An arginine on one of the target's helices, long and positively charged, was the landmark of this binding site. The target was a DUF4189 domain-containing protein from Stenotrophomonas, or possibly one domain of it, and the binder was a nanobody of 121 residues. Every structure and every effect on binding described here was a computed estimate, and none was measured.

Target sequence: MRKLVVLALLSALVSCGGSGPKVWRVVAKQGDFHFVEIDERFAGNADVIGRAVADVCKEKRFCFVGVWSSKDRTPSALPMSDDAVATQLASYRQNTSTGLQKLMLKCGRFAGQDESTCFSD

Starting nanobody: QVQLVESGGGLVQAGGSLRLSCAASGFISSLSSMRWYRQAPGKEREWVAAIELLNDSTYYADSVKGRFTISRDNAKNTVYLQMNSLKPEDTAVYYCNVQGLVVLTPESEYWGQGTQVTVSA

Co-folded model of the target and the binder:
């Protein structure tokens, strides 16, 4: 059995993953703060949000991320408007000098959520 | 629930090396980091190193950067801390820790019981 035949089958699977539309994108940056928009279909999906902030902040010493749904208006600068504050889904802070890596999800927006682990307006 | 067991501590002369292991039992989400902390007598616990399970990104406290290497074995659900060029200042109890990036309930963080590392002059 030839390894190239197995690799050809795996290559067909890889080609399906290479060009799909992005689920999230960075809309803007201000200093170490990243304004991230996530597709509305995943706005209640904590795992997708976690993957987004991990990707955005990969290998960065200081990194901050705000996450908004595509159904809302994602801000592009600080300070945020009242609407941007009210519609924010998640807040992430990373400082590898201290080992800080903390994702906070907005209270009342995610299933199974404990009030002690979320943020409010 | 997750149980963590550290091993590999001991007595070593300054300039020597040790490899710590942390074996995890139970489910650990790919959106978690596995981390090492240490606590010397009379001092606060301090972060040492982390590895993100999603993407294998590694991070180090400034005091150990270049001397310590965190790694993992996916097949064994085990994290290692290779400690080289050890100094008396590295003497501490070393703790393994797992933190979920996405925290929906308080039960997203786990600690081991620790392993003693003693570096003699």
């Amino acid at each position: 059995m030839r390894k190239l035949v197995v690799l050809a089958l795996l290559s067909a699977l890889v080609s399906c993953g290479g060009s799909g539309p992005k689920v999230w994108r960075v809309v803007a940056k201000q200093g170490d703060f990243h304004f991230v928009e996530i597709d509305e279909r995943f706005a209640g999906n904590a795992d997708v949000i976690g993957r987004a902030v991990a990707d955005v902040c990969k290998e960065k010493r200081f990194c901050f991320v705000g996450v908004w749904s595509s159904k809302d208006r994602t801000p592009s600068a600080l300070p945020m408007s009242d609407d941007a504050v009210a519609t924010q889904l998640a807040s992430y802070r990373q400082n590898t000098s201290t080992g800080l890596q903390k994702l906070m999800l907005k209270c009342g927006r995610f299933a199974g959520q404990d009030e002690s682990t979320c943020f409010s307006d | 629930q997750v149980q963590l067991v550290e091993s590999g501590g001991g007595l070593v002369q300054a300039g020597g090396s040790l490899r710590l292991s942390c074996a995890a039992s139970g489910f650990i989400s790919s959106l978690s980091s596995m981390r090492w902390y240490r606590q010397a007598p009379g001092k606060e616990r301090e972060w040492v190193a982390a590895i993100e399970l999603l993407n294998d990104s590694t991070y180090y406290a400034d005091s150990v950067k270049g001397r310590f290497t965190i790694s993992r074995d996916n097949a064994k659900n085990t994290v290692y801390l290779q400690m080289n060029s050890l100094k008396p200042e590295d003497t501490a109890v070393y703790y393994c820790n797992v933190q979920g990036l996405v925290v929906l309930t308080p039960e997203s963080e786990y600690w081991g019981q620790g392993t003693q590392v003693t570096v003699s002059a």

Numbering runs sequentially along each chain and follows no antibody scheme. In the starting model, the binder's first binding loop, CDR1, met the helix bearing that arginine, Arg51. CDR2 and the nearby framework lay along the target's Lys58, Glu59 and the stretch from Thr96 to Gln101. CDR3 reached from the helix across the target's Tyr92 and Leu103 to Asp114 and Thr117.

## Variant 1: position 59

Changing the binder's tyrosine 59 to proline, in CDR2, greatly loosened its predicted grip on the target. The tyrosine had rested against the target's Glu59 and Thr96 and hydrogen-bonded to the Glu59 backbone. The variant could not be placed reliably, so its new contacts were unknown. Proline lacks tyrosine's reach and disrupts strand geometry, and either could have mattered.

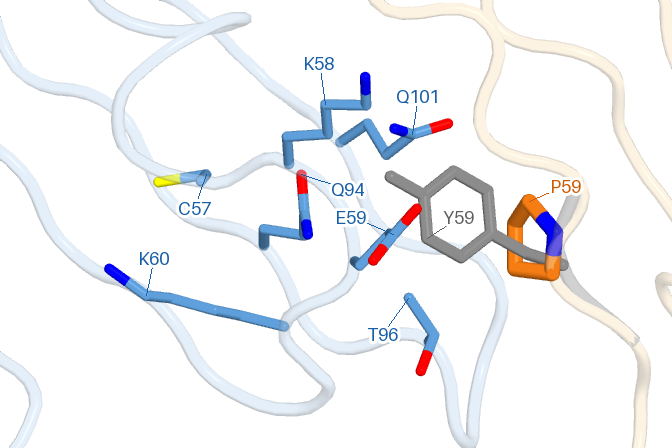
Tyrosine 59 to proline, overlaid on the earlier pose, with the old side chain gray, the new one orange, and target residues including Glu59 and Thr96 blue. Here and below, any dashes link polar atoms that lie close in one sampled model; the discussion ignores those that don't recur across predictions.

## Variant 2: positions 30, 33 and 109

The variant with serine 30 to aspartate, serine 33 to threonine and glutamate 109 to aspartate was predicted to be a far worse binder than the starting design. In CDR1, Asp30 turned a hydrogen bond with the target's Arg51 into a salt bridge, while Thr33 only grazed the target's Gln101, as serine had. Position 109, in CDR3, made no lasting contact either way. These contacts did not explain the drop.

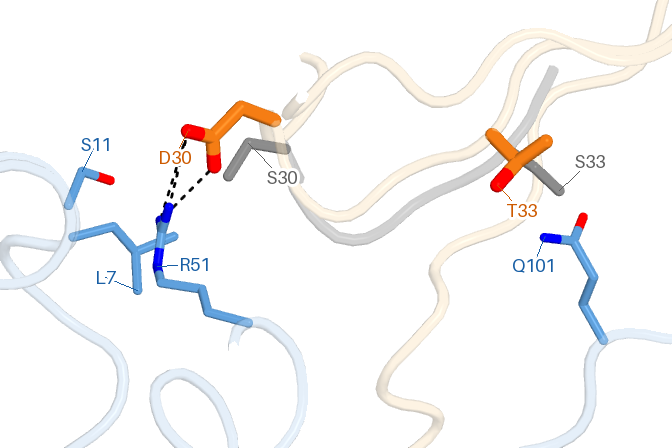
Serine 30 to aspartate and serine 33 to threonine, with the target's Arg51 and Gln101.

## Variant 3: positions 31, 50 and 59

The binder bearing leucine 31 to isoleucine, alanine 50 to tyrosine and tyrosine 59 to tryptophan fell far short of the starting design in the prediction. No dependable pose emerged. Leu31, in CDR1, had nestled against the target's Asp47, Gly50 and Arg51, where isoleucine's earlier branch might fit differently. The CDR2 changes added bulk near the target's Gln101 and Glu59. Crowding was plausible, but no single change could be blamed.

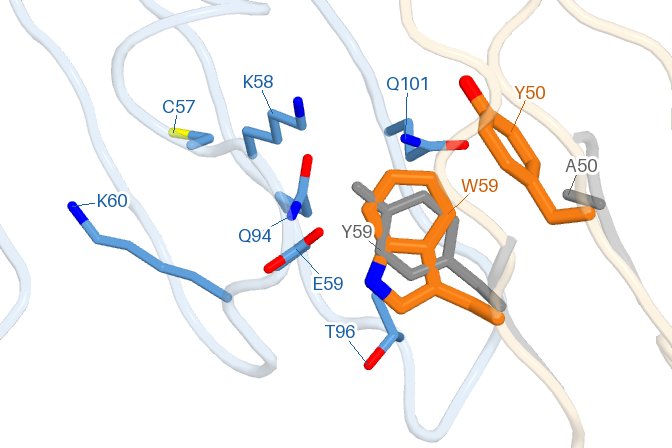
Tyrosine 59 to tryptophan and alanine 50 to tyrosine, overlaid on the earlier pose near the target's Glu59, Thr96 and Gln101.

## Variant 4: position 106

The proline 106 to leucine variant showed much poorer predicted binding. This CDR3 proline had leaned on the target's Asp114 and Thr117, and leucine kept only the Thr117 contact. Proline's ring also restrains the backbone, so it may have held the loop in a shape that suited this surface.

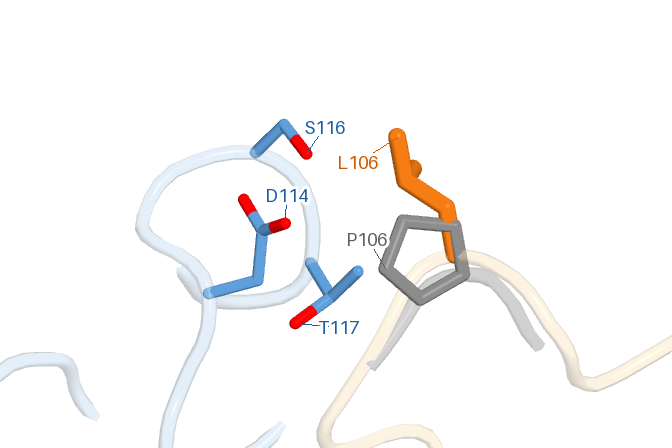
Proline 106 to leucine, with the target's Asp114, Ser116 and Thr117.

## Variant 5: positions 33, 52 and 105

Next to the starting design, the variant with serine 33 to threonine, glutamate 52 to leucine and threonine 105 to serine was modelled to bind far worse. Glu52, in CDR2, had hydrogen-bonded to the target's Gln101. Leucine's side chain cannot do that, and it settled against the target's Ala54. Positions 33 and 105 still only brushed the target.

Elsewhere, the binder's Arg35 lost its hydrogen bonds to the target's Gly99 and Gln101, and its Tyr59 lost the bond to Glu59. Its Val102 gained contact with the target's Leu103 and Leu105. The weakened polar network offered a likely explanation, although the three changes could not be separated.

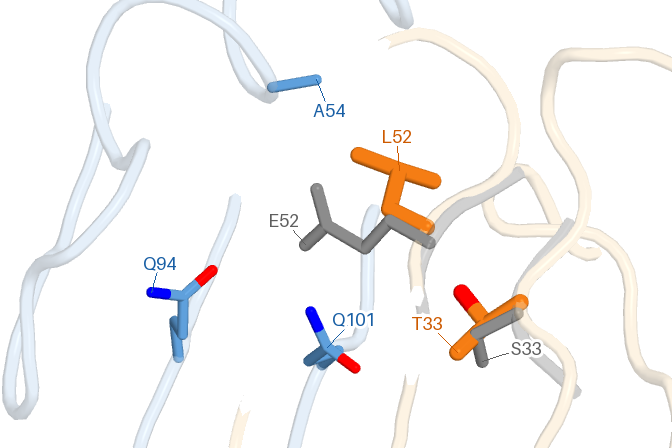
Glutamate 52 to leucine and serine 33 to threonine, with the target's Ala54, Gln94 and Gln101.

## Variant 6: positions 30 and 109

Serine 30 to aspartate together with glutamate 109 to aspartate made the nanobody a tighter binder in the prediction. Asp30 again formed a salt bridge with the target's Arg51, while Asp109 had no stable partner on the target. The charge pairing was the likelier source of the gain, though neither change was tried alone.

This variant differed from variant 2 only in keeping Ser33, which identified threonine as the costly change there. Even a residue at the edge of contact could evidently matter. Both aspartates were carried forward in the best design so far.

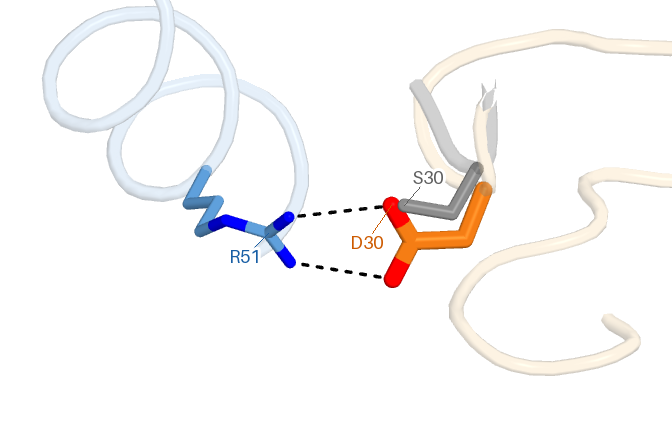
Serine 30 to aspartate, with the target's Arg51.

## Variant 7: positions 55, 101 and 106

Grafting asparagine 55 to serine, leucine 101 to phenylalanine and proline 106 to isoleucine onto the best design so far sharply weakened its predicted hold. The model found no convincing placement. Asn55, in CDR2, had touched the target's Lys58, and Leu101, in CDR3, had sat among the target's Gly50, Tyr92 and Leu103. Replacing Pro106 had already been costly alone, so the result said little about the other changes.

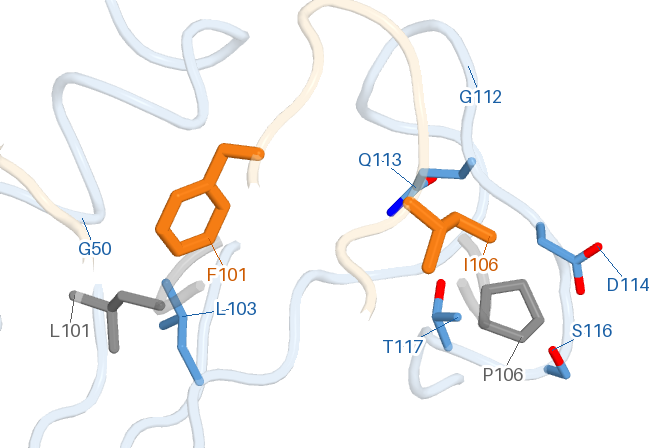
Leucine 101 to phenylalanine and proline 106 to isoleucine, overlaid on the earlier pose near the target's Gly50, Leu103, Asp114 and Thr117.

## Variant 8: positions 33, 101 and 103

The variant with serine 33 to arginine, leucine 101 to tyrosine and valine 103 to serine was computed to be a much worse binder than the best design so far. Its pose was uncertain. Arginine put a long, charged side chain where a small one had skirted the target's Gln101, and tyrosine enlarged the residue facing the target's Tyr92. Serine removed the nonpolar surface that the binder's Val103 had offered to Thr117. Any of these could have contributed.

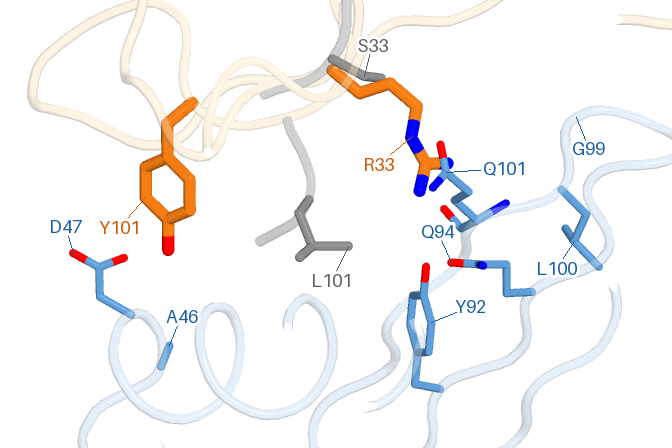
Leucine 101 to tyrosine and serine 33 to arginine, overlaid on the earlier pose near the target's Tyr92 and Gln101.

## Variant 9: position 107

The binder bearing glutamate 107 to asparagine was predicted to underperform the best design so far by a wide margin. Neither side chain kept contact with the target, but the neighboring Pro106 lost its contact with the target's Thr117. The change may have shifted CDR3, or the lost negative charge may have mattered. The contacts alone hardly accounted for so large an effect.

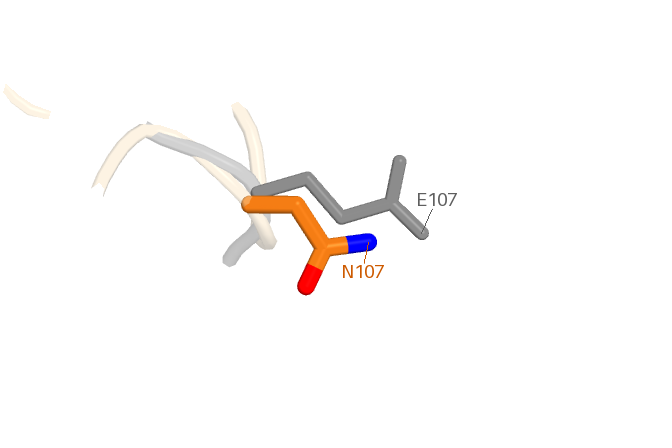
Glutamate 107 to asparagine, with no target residue near enough to draw.

## Variant 10: position 100

The glycine 100 to proline variant showed better predicted binding. Neither residue made a persistent contact with the target, so the explanation was probably indirect. Glycine allows many backbone shapes and proline few, and stiffening CDR3 just before Leu101 may have favored the bound shape. Pro100 joined the best design so far.

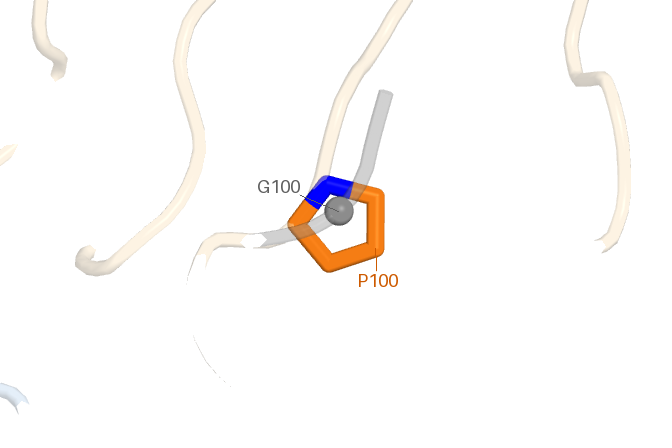
Glycine 100 to proline, with no target residue within drawing range.

## Variant 11: positions 30 and 101

Next to the best design so far, the variant with aspartate 30 to valine and leucine 101 to glycine was expected to bind much worse. It had no trustworthy pose. Valine could not form the salt bridge with the target's Arg51, and glycine had no side chain to fill the space by the target's Gly50, Tyr92 and Leu103. Both losses were plausible causes.

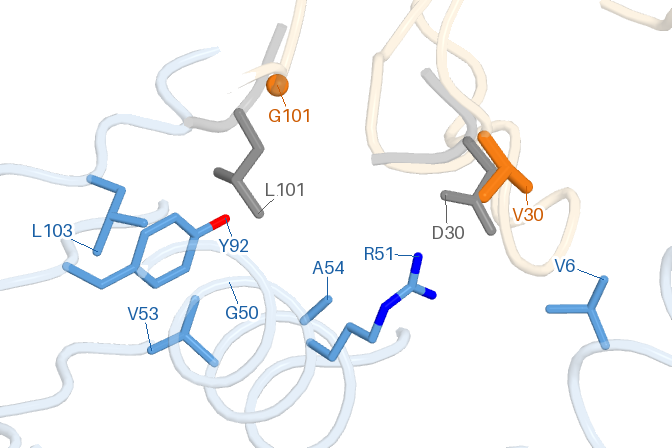
Leucine 101 to glycine and aspartate 30 to valine, overlaid on the earlier pose near the target's Gly50, Arg51, Tyr92 and Leu103.

## Variant 12: positions 55, 56 and 102

Asparagine 55 to glutamine, aspartate 56 to glycine and valine 102 to isoleucine together made a tighter predicted binder. Gln55 kept the contact with the target's Lys58 and added a hydrogen bond to the backbone of its Ala54, presumably through its longer reach. Position 56 remained without steady contact, though glycine may have eased the CDR2 turn. Ile102 lay against the target's Ala46, as valine had, with a little more nonpolar bulk. The credit belonged to the set, and all three were kept in the best design so far.

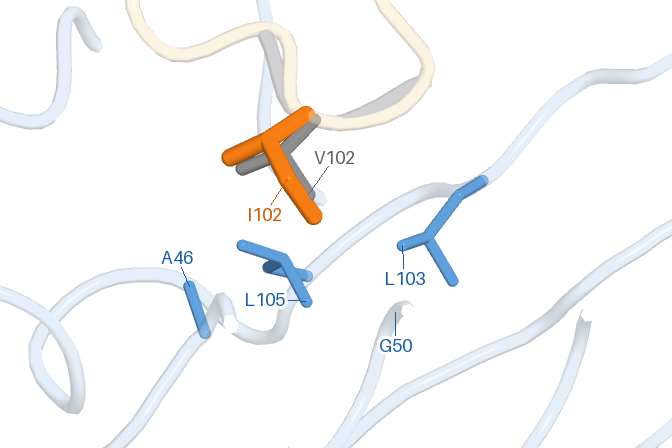
Valine 102 to isoleucine, with the target's Ala46, Gly50, Leu103 and Leu105.

## Variant 13: positions 57, 102 and 104

Adding serine 57 to threonine, isoleucine 102 to leucine and leucine 104 to tyrosine greatly loosened the modelled grip of the best design so far. Thr57 pressed on the target's Glu59, which serine had only brushed, and Leu102 still met Ala46. Tyr104 preserved the backbone hydrogen bonds to the target's Asp114 and Thr117 while gaining contact with Gly112 and Gln113.

The binder's Leu54 and Tyr59 also gained contacts, with the target's Arg51 and Glu59 respectively, but its Gln55 lost the hydrogen bond to Ala54. That loss may have contributed, yet the contacts left the size of the drop unexplained.

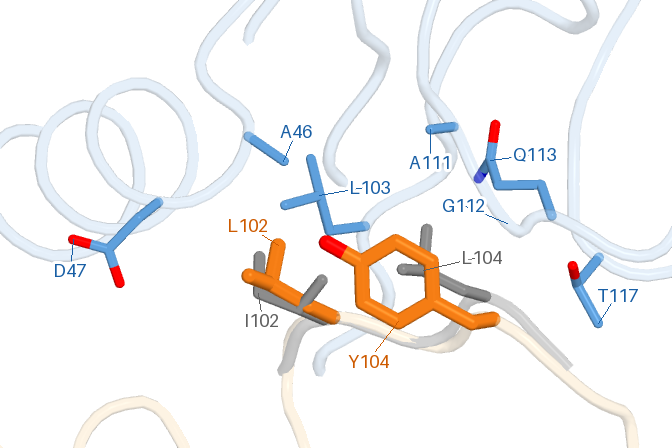
Leucine 104 to tyrosine and isoleucine 102 to leucine, with the target's Ala46, Gly112, Gln113 and Thr117.

## Variant 14: positions 31, 33 and 104

The variant with leucine 31 to methionine, serine 33 to histidine and leucine 104 to tyrosine was a far worse predicted binder than the best design so far. It could not be positioned with confidence. Methionine altered the shape facing the target's helix, histidine added bulk near the target's Gln101, and tyrosine enlarged the residue beside Asp114. The result fitted a preference for a small residue at binder position 33, without isolating it.

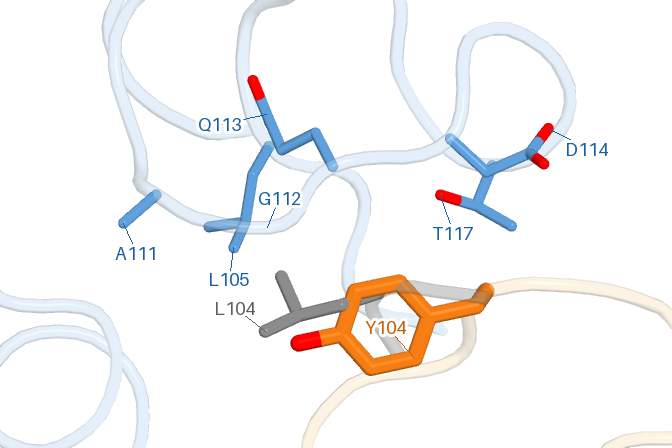
Leucine 104 to tyrosine, overlaid on the earlier pose near the target's Gly112, Gln113, Asp114 and Thr117.

## Variant 15: position 101

The binder bearing leucine 101 to tryptophan ranked far below the best design so far in predicted binding. Tryptophan gave up leucine's fit among the target's Gly50, Tyr92 and Leu103 and lay against Ala54 and Gln101. It hydrogen-bonded to the target's Gln101, and its backbone paired with that of the target's Leu103.

The binder's Leu54 gained contact with the target's Arg51, and its Val103 a backbone hydrogen bond to Thr117. However, its Arg35 and Glu52 both lost their bonds to Gln101, and its Trp47 left Thr96. The large ring seemed to have bought new contacts by displacing more valuable ones.

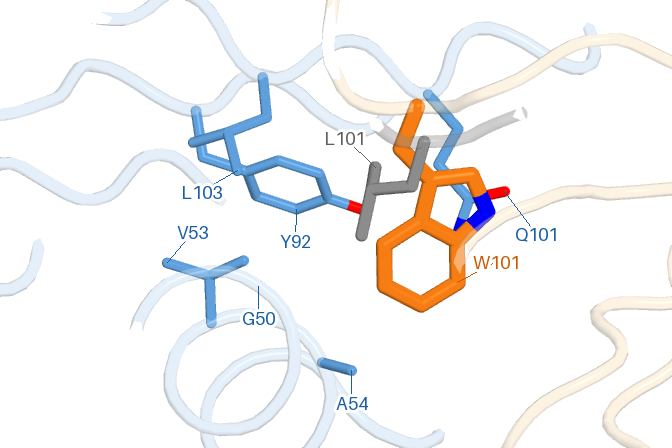
Leucine 101 to tryptophan, with the target's Gly50, Ala54, Tyr92, Gln101 and Leu103.

## Variant 16: positions 31 and 104

The variant with leucine 31 to glutamine and leucine 104 to alanine showed much poorer predicted binding, and no reliable pose. Glutamine placed a polar group where leucine had covered the target's helix at Gly50. Alanine could in principle keep the backbone bonds to the target's Asp114 and Thr117, but it offered less bulk to support the loop. Their separate effects remained unknown.

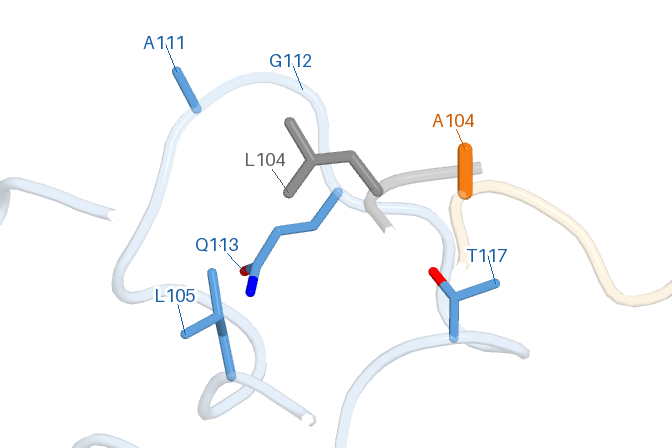
Leucine 104 to alanine, overlaid on the earlier pose near the target's Leu105, Gly112, Gln113 and Thr117.

## The design and its target

The best design overall was variant 12, which carried Asp30, Gln55, Gly56, Pro100, Ile102 and Asp109. It was predicted to bind far better than the start, with a confidently modelled interface.

Final nanobody: QVQLVESGGGLVQAGGSLRLSCAASGFISDLSSMRWYRQAPGKEREWVAAIELLQGSTYYADSVKGRFTISRDNAKNTVYLQMNSLKPEDTAVYYCNVQPLIVLTPESDYWGQGTQVTVSA

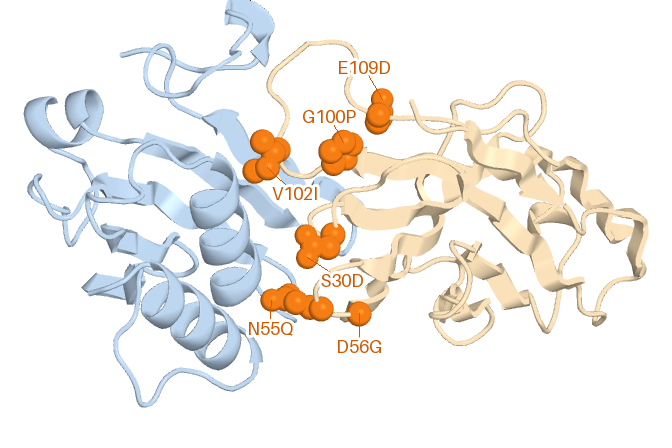
The whole final complex, with the target pale blue, the binder pale orange, and the side chains that differ from the start as orange spheres.

Along the target's helix, the predictions favored an acidic binder residue at position 30 facing Arg51, and a glutamine at 55 reaching Ala54 and Lys58. They also favored medium-sized aliphatic side chains: Leu31 over the target's Gly50, Ile102 on Ala46, and Leu101 between the helix and the target's Tyr92 and Leu103. The evidence for most of these came from combined changes.

Around the target's Gln101, the models favored keeping the binder's Arg35 and Glu52 as hydrogen-bonding partners, with a small Ser33 nearby and the aromatic Trp47 and Tyr59 against the target's Thr96. At the target's Asp114 and Thr117, they favored a CDR3 that presented the Leu104 backbone, flanked by Val103 and Pro106, with Pro100 and Glu107 perhaps helping indirectly.

The clearest changes to avoid in the binder were threonine at 33, proline at 59, tryptophan at 101, leucine at 106 and asparagine at 107. Overall, the predictions favored modest refinements that preserved the existing fit over larger side chains that merely added contacts.